The target is the protein component of ribonuclease P from Chromatiales, part of the enzyme that matures transfer RNA. The binder is a 112-residue nanobody, numbered sequentially rather than by an antibody scheme.

Target sequence: MPSLAFTRAQRLLKPEQFTRVFRTGRRRGDACFTVIATSGPGPSARLGLAVSKKVSKSAVQRNRIKRLVRESFRKHGADYGKLDIVVMARPGAAGCDNAALTNSIDTLLERTARLCDASRSS

Starting design: EVQLVESGGGLVQAGGSLRLSCVASGISFDGEPNAWYRQPPGNERDWVATILDERQFYADSVKGRFTVSRDNAKNTLYLQMNSLEPEDTATYYCWDILNGIWGQGTLVTVSS

The two are predicted to dock like this:
């Protein structure tokens, strides 16, 4: 299996990067996650994450959710183009098993990327 | 039913301060990302500030003058606005990011 690392270049780290997403981004959500995304300036997609303690008090559970989102991004991020993406877990995410979370985030990121492409093309 | 109700707007002279409130019902703000937007007269709705977990993000035009905060016990989002300028005149809206719900808005008018 080829290595699909989640590198520092693929992360939203600086406040200005988050600011751009919040200023110009398009929102999409389901029971498990809410995503805001906008076109980014870099060569590839970048990901920022938020999984608060209100989603789960268990650090193990919060890390499980984060890992599944990063996994989806690693596997499919090249298909998203140059998006800057903020993923926020909803309280419902803690009650979902790994398969449900994976299906949710895969579907949501794909839909969000299509919305951003359609808006730009029009 | 989720509802967001803004209050605290009004007429204020330049250099003054106002504190806006947004009270949520039907949802809990605790631990959720929320934002303030504003729509100046005759213009598009502009992003002002976002609270995400314990991080706050601000538009460049308000940074250092505005502070977003939340009181989870009162289920209320706040926007403290200091050193107000006429360019801050707008209808201010709160936005619950996770549910995509907007409030009705509260008008802020800053006079010279």
């Amino acid at each position: 299996m080829p290595s699909l690392a989640f590198t520092r270049a693929q992360r939203l780290l600086k406040p200005e990067q988050f600011t751009r997403v919040f200023r110009t981004g398009r929102r999409r959500g389901d029971a498990c996650f809410t995503v805001i995304a906008t076109s980014g300036p870099g060569p590839s997609a970048r990901l920022g994450l938020a999984v608060s303690k209100k989603v789960s008090k268990s650090a193990v559970q919060r890390n499980r959710i984060k890992r599944l989102v990063r996994e989806s991004f690693r596997k499919h991020g090249a298909d998203y183009g140059k998006l800057d993406i903020v993923v926020m877990a909803r309280p419902g995410a803690a009650g979902c098993d790994n398969a449900a979370l994976t299906n949710s985030i895969d579907t949501l990121l794909e839909r969000t990327a299509r919305l951003c492409d359609a808006s730009r093309s029009s | 039913e989720v509802q967001l109700v803004e209050s605290g707007g009004g007429l204020v002279q330049a250099g003054g301060s106002l504190r806006l409130s947004c009270v949520a019902s039907g949802i809990s703000f605790d631990g959720e990302p929320n934002a303030w937007y504003r729509q100046p007269p005759g213009n598009e709705r502009d992003w002002v500030a976002t609270i995400l977990d314990e991080r706050q993000f601000y538009a460049d035009s308000v940074k250092g003058r505005f502070t977003v905060s939340r009181d989870n016990a009162k289920n209320t989002l706040y926007l403290q606005m200091n050193s107000l300028e006429p360019e801050d005149t707008a209808t201010y809206y709160c936005w619950d990011i996770l549910n995509g719900i907007w409030g009705q808005g509260t008008l802020v008018t800053v006079s010279s």

The target site spans a largely hydrophobic surface (Pro15, Phe18, Phe22, Ile36, Ala50, Met88), a polar loop (Ser52 to Lys54) and a region lined by Arg27, Thr34, Arg90 and Pro91. All structures and binding effects are computed estimates that only experiment could confirm.

## Trial 1: CDR1

The variant with Glu32 to Tyr and Pro33 to Tyr shows a predicted gain in affinity. Glu32 only grazes target Pro91, whereas Tyr32 lies against target Ser52 and Lys54. Tyr33 keeps proline's contact with target Met88, reaches Ala50 and hydrogen-bonds to the backbone of Ala50 and Ser52. Tyrosine plausibly suits this spot by combining a broad ring with a hydroxyl. Both edits enter the working design.

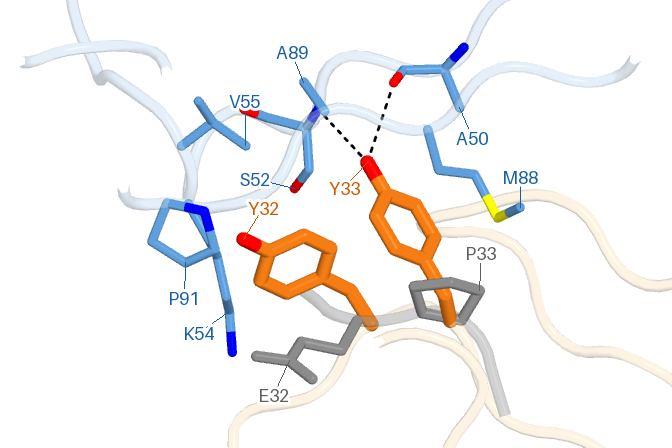
Glu32 to Tyr and Pro33 to Tyr near target Ala50, Ser52, Lys54 and Met88, with old side chains gray, new ones orange and target residues blue. Only one of the repeated predictions is pictured each time, with dashes for its possible hydrogen bonds; a bond that most other predictions lack is treated as absent in the text.

## Trial 2: CDR1 and CDR2

With Tyr32 to Ser and Arg55 to Gly, the modelled grip on the target is far looser than before. No reliable pose emerges. Serine lacks the ring that rests on target Ser52 and Lys54, and glycine cannot reproduce arginine's hydrogen bond to the target's Leu49 backbone. Either loss could matter, and neither edit is kept.

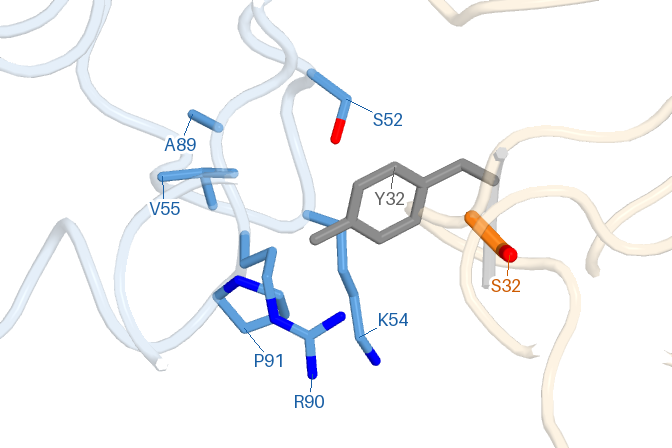
Tyr32 to Ser near target Ser52, Lys54 and Pro91.

## Trial 3: CDR2 and CDR3

Here Leu52 to Val and Leu98 to Tyr are examined. Predicted binding is greatly diminished, and the binder cannot be placed with confidence. Valine may be too short for leucine's contacts with target Phe18, Phe22, Ala50 and Met88. Tyrosine may crowd the spot where the Leu98 backbone bonds to target Arg27, Thr34 and Arg90. Both leucines stay.

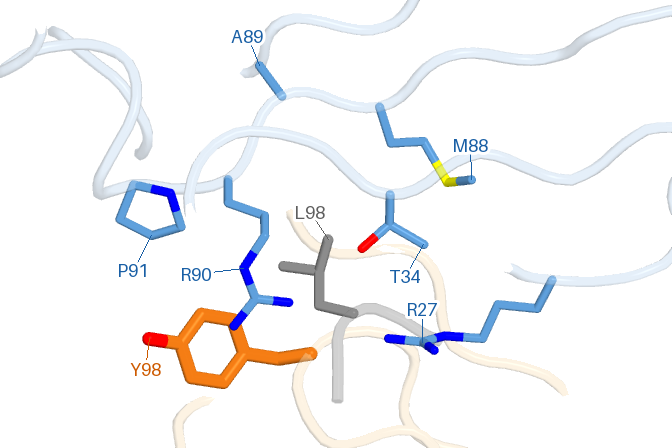
Leu98 to Tyr, overlaid on the earlier pose, near target Arg27, Thr34 and Arg90.

## Trial 4: CDR1 and CDR3

Combining Tyr33 to Glu with Gly100 to Tyr brings a large predicted loss in affinity. The binding mode becomes uncertain. Glutamate would put a charge against nonpolar target Ala50 and Met88, probably a poor exchange for a ring. Gly100 only brushes target Arg27 and may leave little room for tyrosine. The pair is discarded.

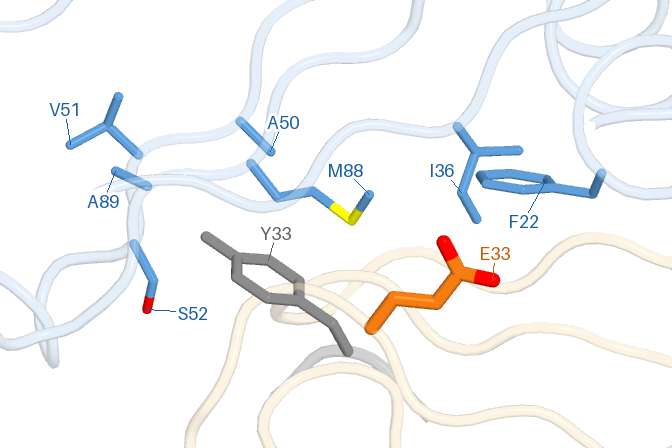
Tyr33 to Glu, overlaid on the earlier pose, near target Ala50, Ser52 and Met88.

## Trial 5: CDR2 and CDR3

The Thr50 to Asn and Asn99 to Pro variant is expected to grip much more loosely. It yields no dependable pose. Asparagine offers target Phe22 a more polar partner than threonine does. Proline removes the Asn99 hydrogen bond to target Arg90 and could also distort CDR3. The working design is unchanged.

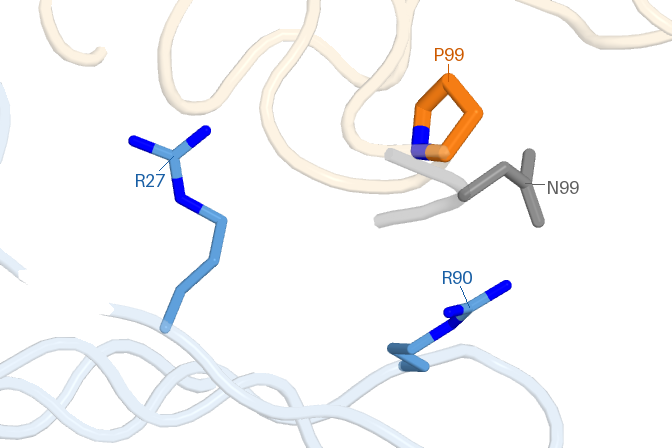
Asn99 to Pro near target Arg27 and Arg90.

## Trial 6: CDR1 and CDR3

Tyr32 to Glu is paired with Leu98 to Asp, and computed binding falls sharply. No trustworthy pose remains. The edits remove the ring against target Ser52 and Lys54 and the hydrocarbon against Arg90. Acids might seem natural partners for these basic neighbors, but charge alone apparently does not replace packing. Neither is retained.

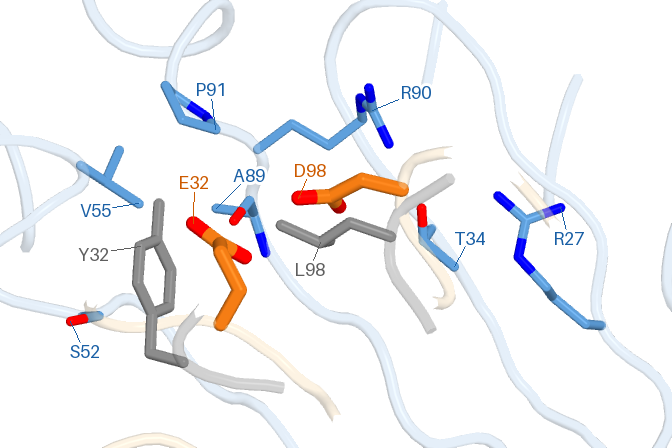
Tyr32 to Glu and Leu98 to Asp, overlaid on the earlier pose, near target Arg27, Ser52 and Arg90.

## Trial 7: CDR1 and CDR3

The variant with Tyr32 to Glu and Gly100 to Asn shows a predicted loss in affinity. Glu32 makes no lasting contact. Asn100 settles against target Arg27, while binder Trp95 loses target Arg27 and Ile36. The milder decline than in trial 6 suggests that Asp98 did additional harm there, although Asn100 could be compensating here. Both edits are dropped.

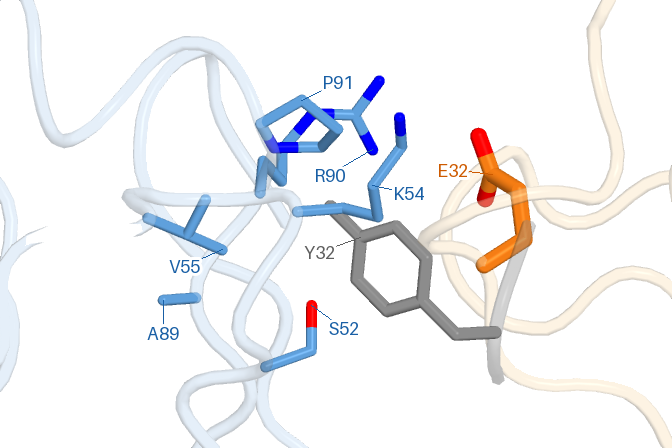
Tyr32 to Glu near target Ser52, Lys54 and Pro91.

## Trial 8: CDR1 and CDR2

With Tyr33 to Trp and Thr50 to Leu, the modelled grip is looser. Trp33 covers target Phe18, Phe22, Ala50, Val86 and Met88 but lacks tyrosine's hydrogen bonds, and Leu50 only skims Phe22. The pose shifts, separating binder Tyr37 and Trp47 from target Phe22 and bringing binder Asp60 near the like-charged target Glu16. The added bulk seems to displace the binder, and the pair is set aside.

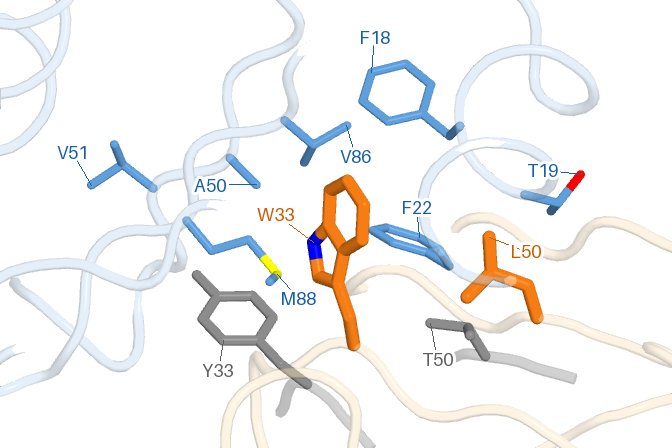
Tyr33 to Trp and Thr50 to Leu near target Phe18, Phe22, Ala50 and Met88.

## Trial 9: CDR1 and CDR3

Here Tyr32 to Phe and Trp95 to Phe are examined. Predicted binding is enhanced. Phe32 keeps target Lys54 and trades Ser52 for Pro91, suggesting that the hydroxyl is dispensable. Phe95 retains target Arg27 but not Ile36. Binder Tyr33 gains packing on target Ser52, while binder Leu52 loses target Ala50 and Met88. These mixed changes do not clearly explain the gain. Both edits join the working design.

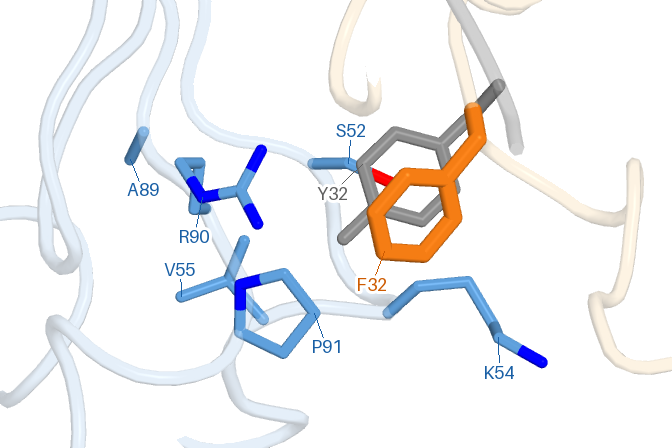
Tyr32 to Phe near target Ser52, Lys54 and Pro91.

## Trial 10: CDR2 and CDR3

Leu52 to Val with Ile97 to Arg gives a large predicted loss in affinity. The model finds no convincing placement. Valine shortens the side chain touching target Phe22. Ile97 rests on target Met88 and bonds through its backbone to Arg27, so arginine would bring positive charge into an already basic area. Either edit could be responsible, and both are rejected.

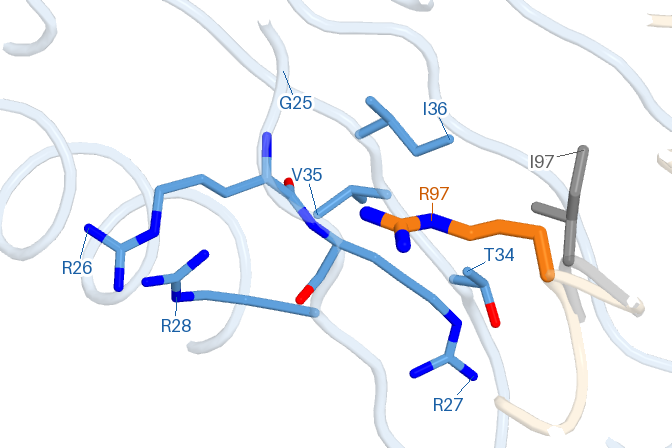
Ile97 to Arg, overlaid on the earlier pose, near target Arg26, Arg27 and Ile36.

## Trial 11: CDR2

The Phe57 to Leu and Tyr58 to Trp variant has a far looser computed grip. Leu57 still touches target Pro15, Phe18 and Phe22, and Trp58, like tyrosine, hardly reaches Thr19. Elsewhere, binder Asp53 loses its hydrogen bond to target Ser52, and binder Phe95 leaves target Arg27. Aromatic packing at 57 may matter, but the contacts do little to explain so large a decline. Neither edit is adopted.

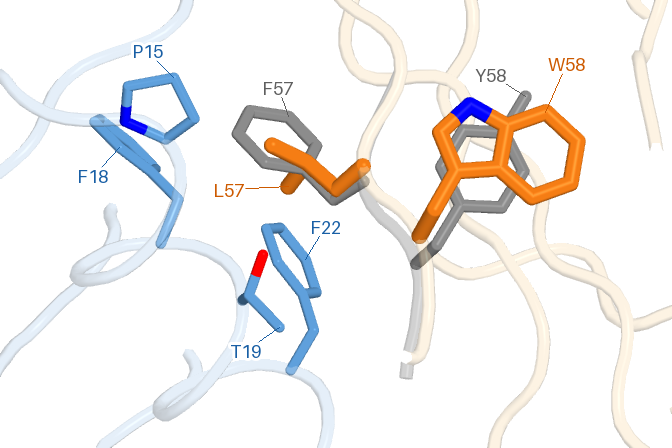
Phe57 to Leu and Tyr58 to Trp near target Pro15, Phe18, Thr19 and Phe22.

## Trial 12: CDR1 and CDR3

Phe29 to Asp is paired with Leu98 to His, and predicted binding is greatly enhanced. Asp29 meets target Pro91, where phenylalanine had no stable partner, and binder Asp30 gains a salt bridge to target Arg90. His98 keeps backbone bonds to target Arg27 and Arg90, hydrogen-bonds to Thr34 and the Ala89 backbone, and packs against Met88 and Arg90. Its compact polar ring appears well matched to this mixed surface, though the two edits' contributions cannot be separated. Both are carried forward.

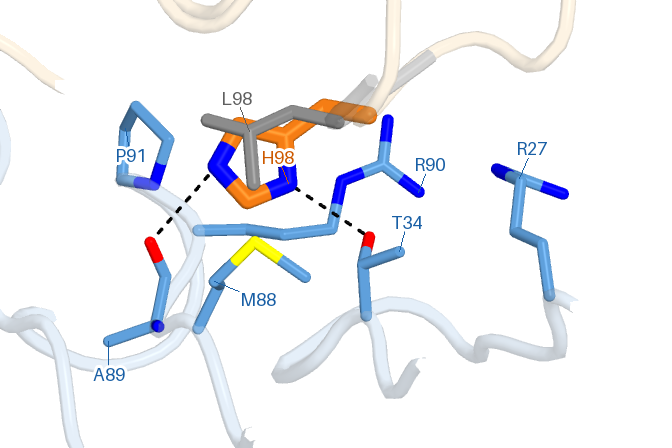
Leu98 to His near target Arg27, Thr34, Met88, Ala89 and Arg90.

## Trial 13: CDR1 and CDR2

The variant with Tyr33 to His and Leu52 to Ile shows a large predicted loss in affinity. Ile52 adds target Ala50 and Met88 to the existing Phe22 contact. His33, however, has no consistent partner, giving up tyrosine's packing and its bond to the target's Ser52 backbone. The shorter ring probably fails to reach. The working design stands.

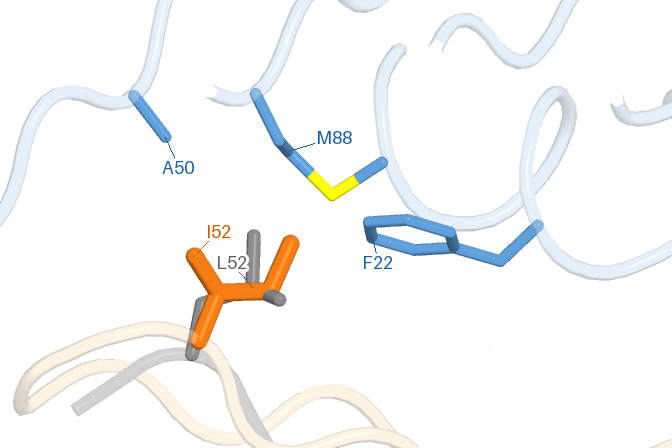
Leu52 to Ile near target Phe22, Ala50 and Met88.

## Trial 14: CDR1 and CDR2

With Phe32 to His and Phe57 to Leu, the expected grip is much looser. His32 keeps target Lys54 but loses Ser52 and Pro91, while Leu57 keeps Pro15 but loses Phe18 and Phe22. A new salt bridge from binder Glu54 to target Lys53 apparently cannot offset the reduced packing. Both phenylalanines remain.

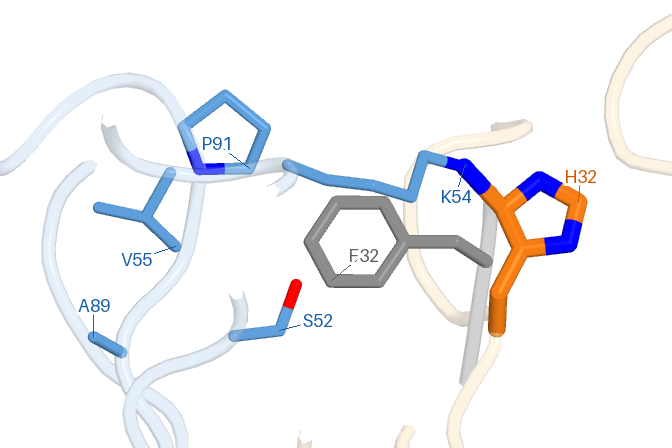
Phe32 to His near target Ser52, Lys54 and Pro91.

## Trial 15: CDR1 and CDR2

Here Tyr33 to Phe and Tyr58 to Met are examined. Modelled binding is greatly diminished. Position 58 stays at the margin of target Thr19, but Phe33 no longer holds against target Ala50, Ser52 or Met88. Tyrosine's hydroxyl therefore seems to anchor the ring, although an effect of Met58 cannot be excluded. The pair is not kept.

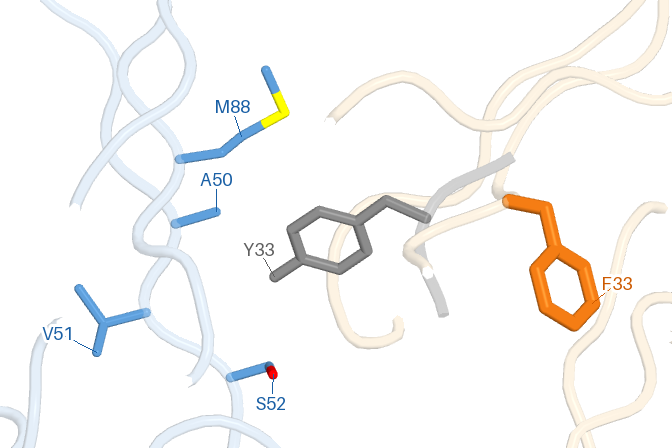
Tyr33 to Phe near target Ala50, Ser52 and Met88.

## Trial 16: CDR1 and CDR3

Combining Phe32 to Asp with Phe95 to Leu brings a predicted loss in affinity. Asp32 hydrogen-bonds to target Ser52 and still touches Lys54 but leaves Pro91, and binder Asp53 loses its own bond to target Ser52. Leu95 disengages from target Arg27, perhaps because arginine packs better against a flat ring. Neither edit is retained.

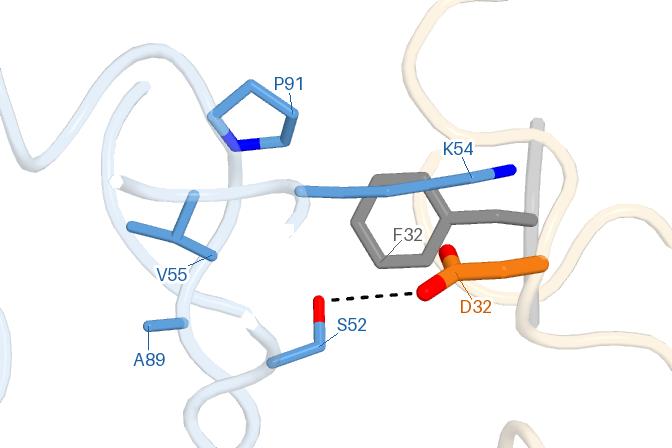
Phe32 to Asp near target Ser52, Lys54 and Pro91.

## What the predictions favor

The best design comes from trial 12, with a confidently modelled interface and far stronger predicted binding than the start. It carries Phe29 to Asp, Glu32 to Phe, Pro33 to Tyr, Trp95 to Phe and Leu98 to His.

Final design: EVQLVESGGGLVQAGGSLRLSCVASGISDDGFYNAWYRQPPGNERDWVATILDERQFYADSVKGRFTVSRDNAKNTLYLQMNSLEPEDTATYYCFDIHNGIWGQGTLVTVSS

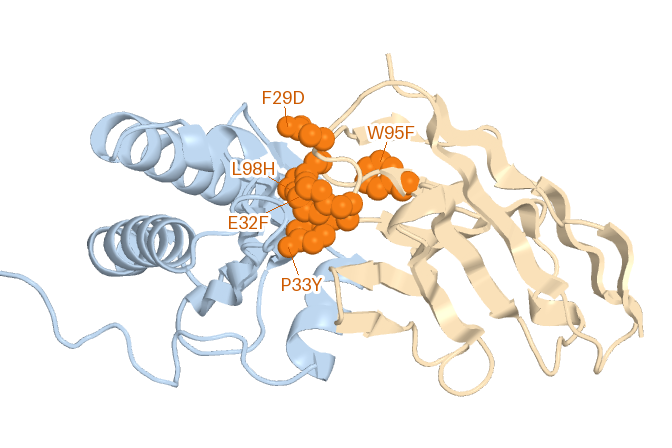
The final complex, with the target pale blue, the binder pale orange and side chains that differ from the start as orange spheres.

Because every trial pairs two edits, preferences at single positions are inferences. In CDR1, the predictions favor phenylalanine at 32, against target Lys54 and Pro91, and tyrosine at 33, covering target Ala50 and Met88 while bonding to the Ser52 backbone. Binder Trp47, Thr50, Leu52 and Phe57 supply nonpolar surface around target Phe22.

In CDR3, they favor an aromatic at 95 against target Arg27, isoleucine at 97 against target Met88, and histidine at 98 between target Thr34 and Arg90. Polar support comes from binder Asp30 and Asn99 at target Arg90, binder Asp53 at target Ser52 and Lys54, and binder Arg55 at the target's Leu49 backbone, with binder Asp29 beside target Pro91.

The predictions disfavor small or charged residues at 32, replacing Tyr33, valine at 52, leucine at 57, arginine at 97, tyrosine or aspartate at 98, and proline at 99. Acids appear to suit the edge of this basic site, but not the positions where rings and aliphatic side chains pack.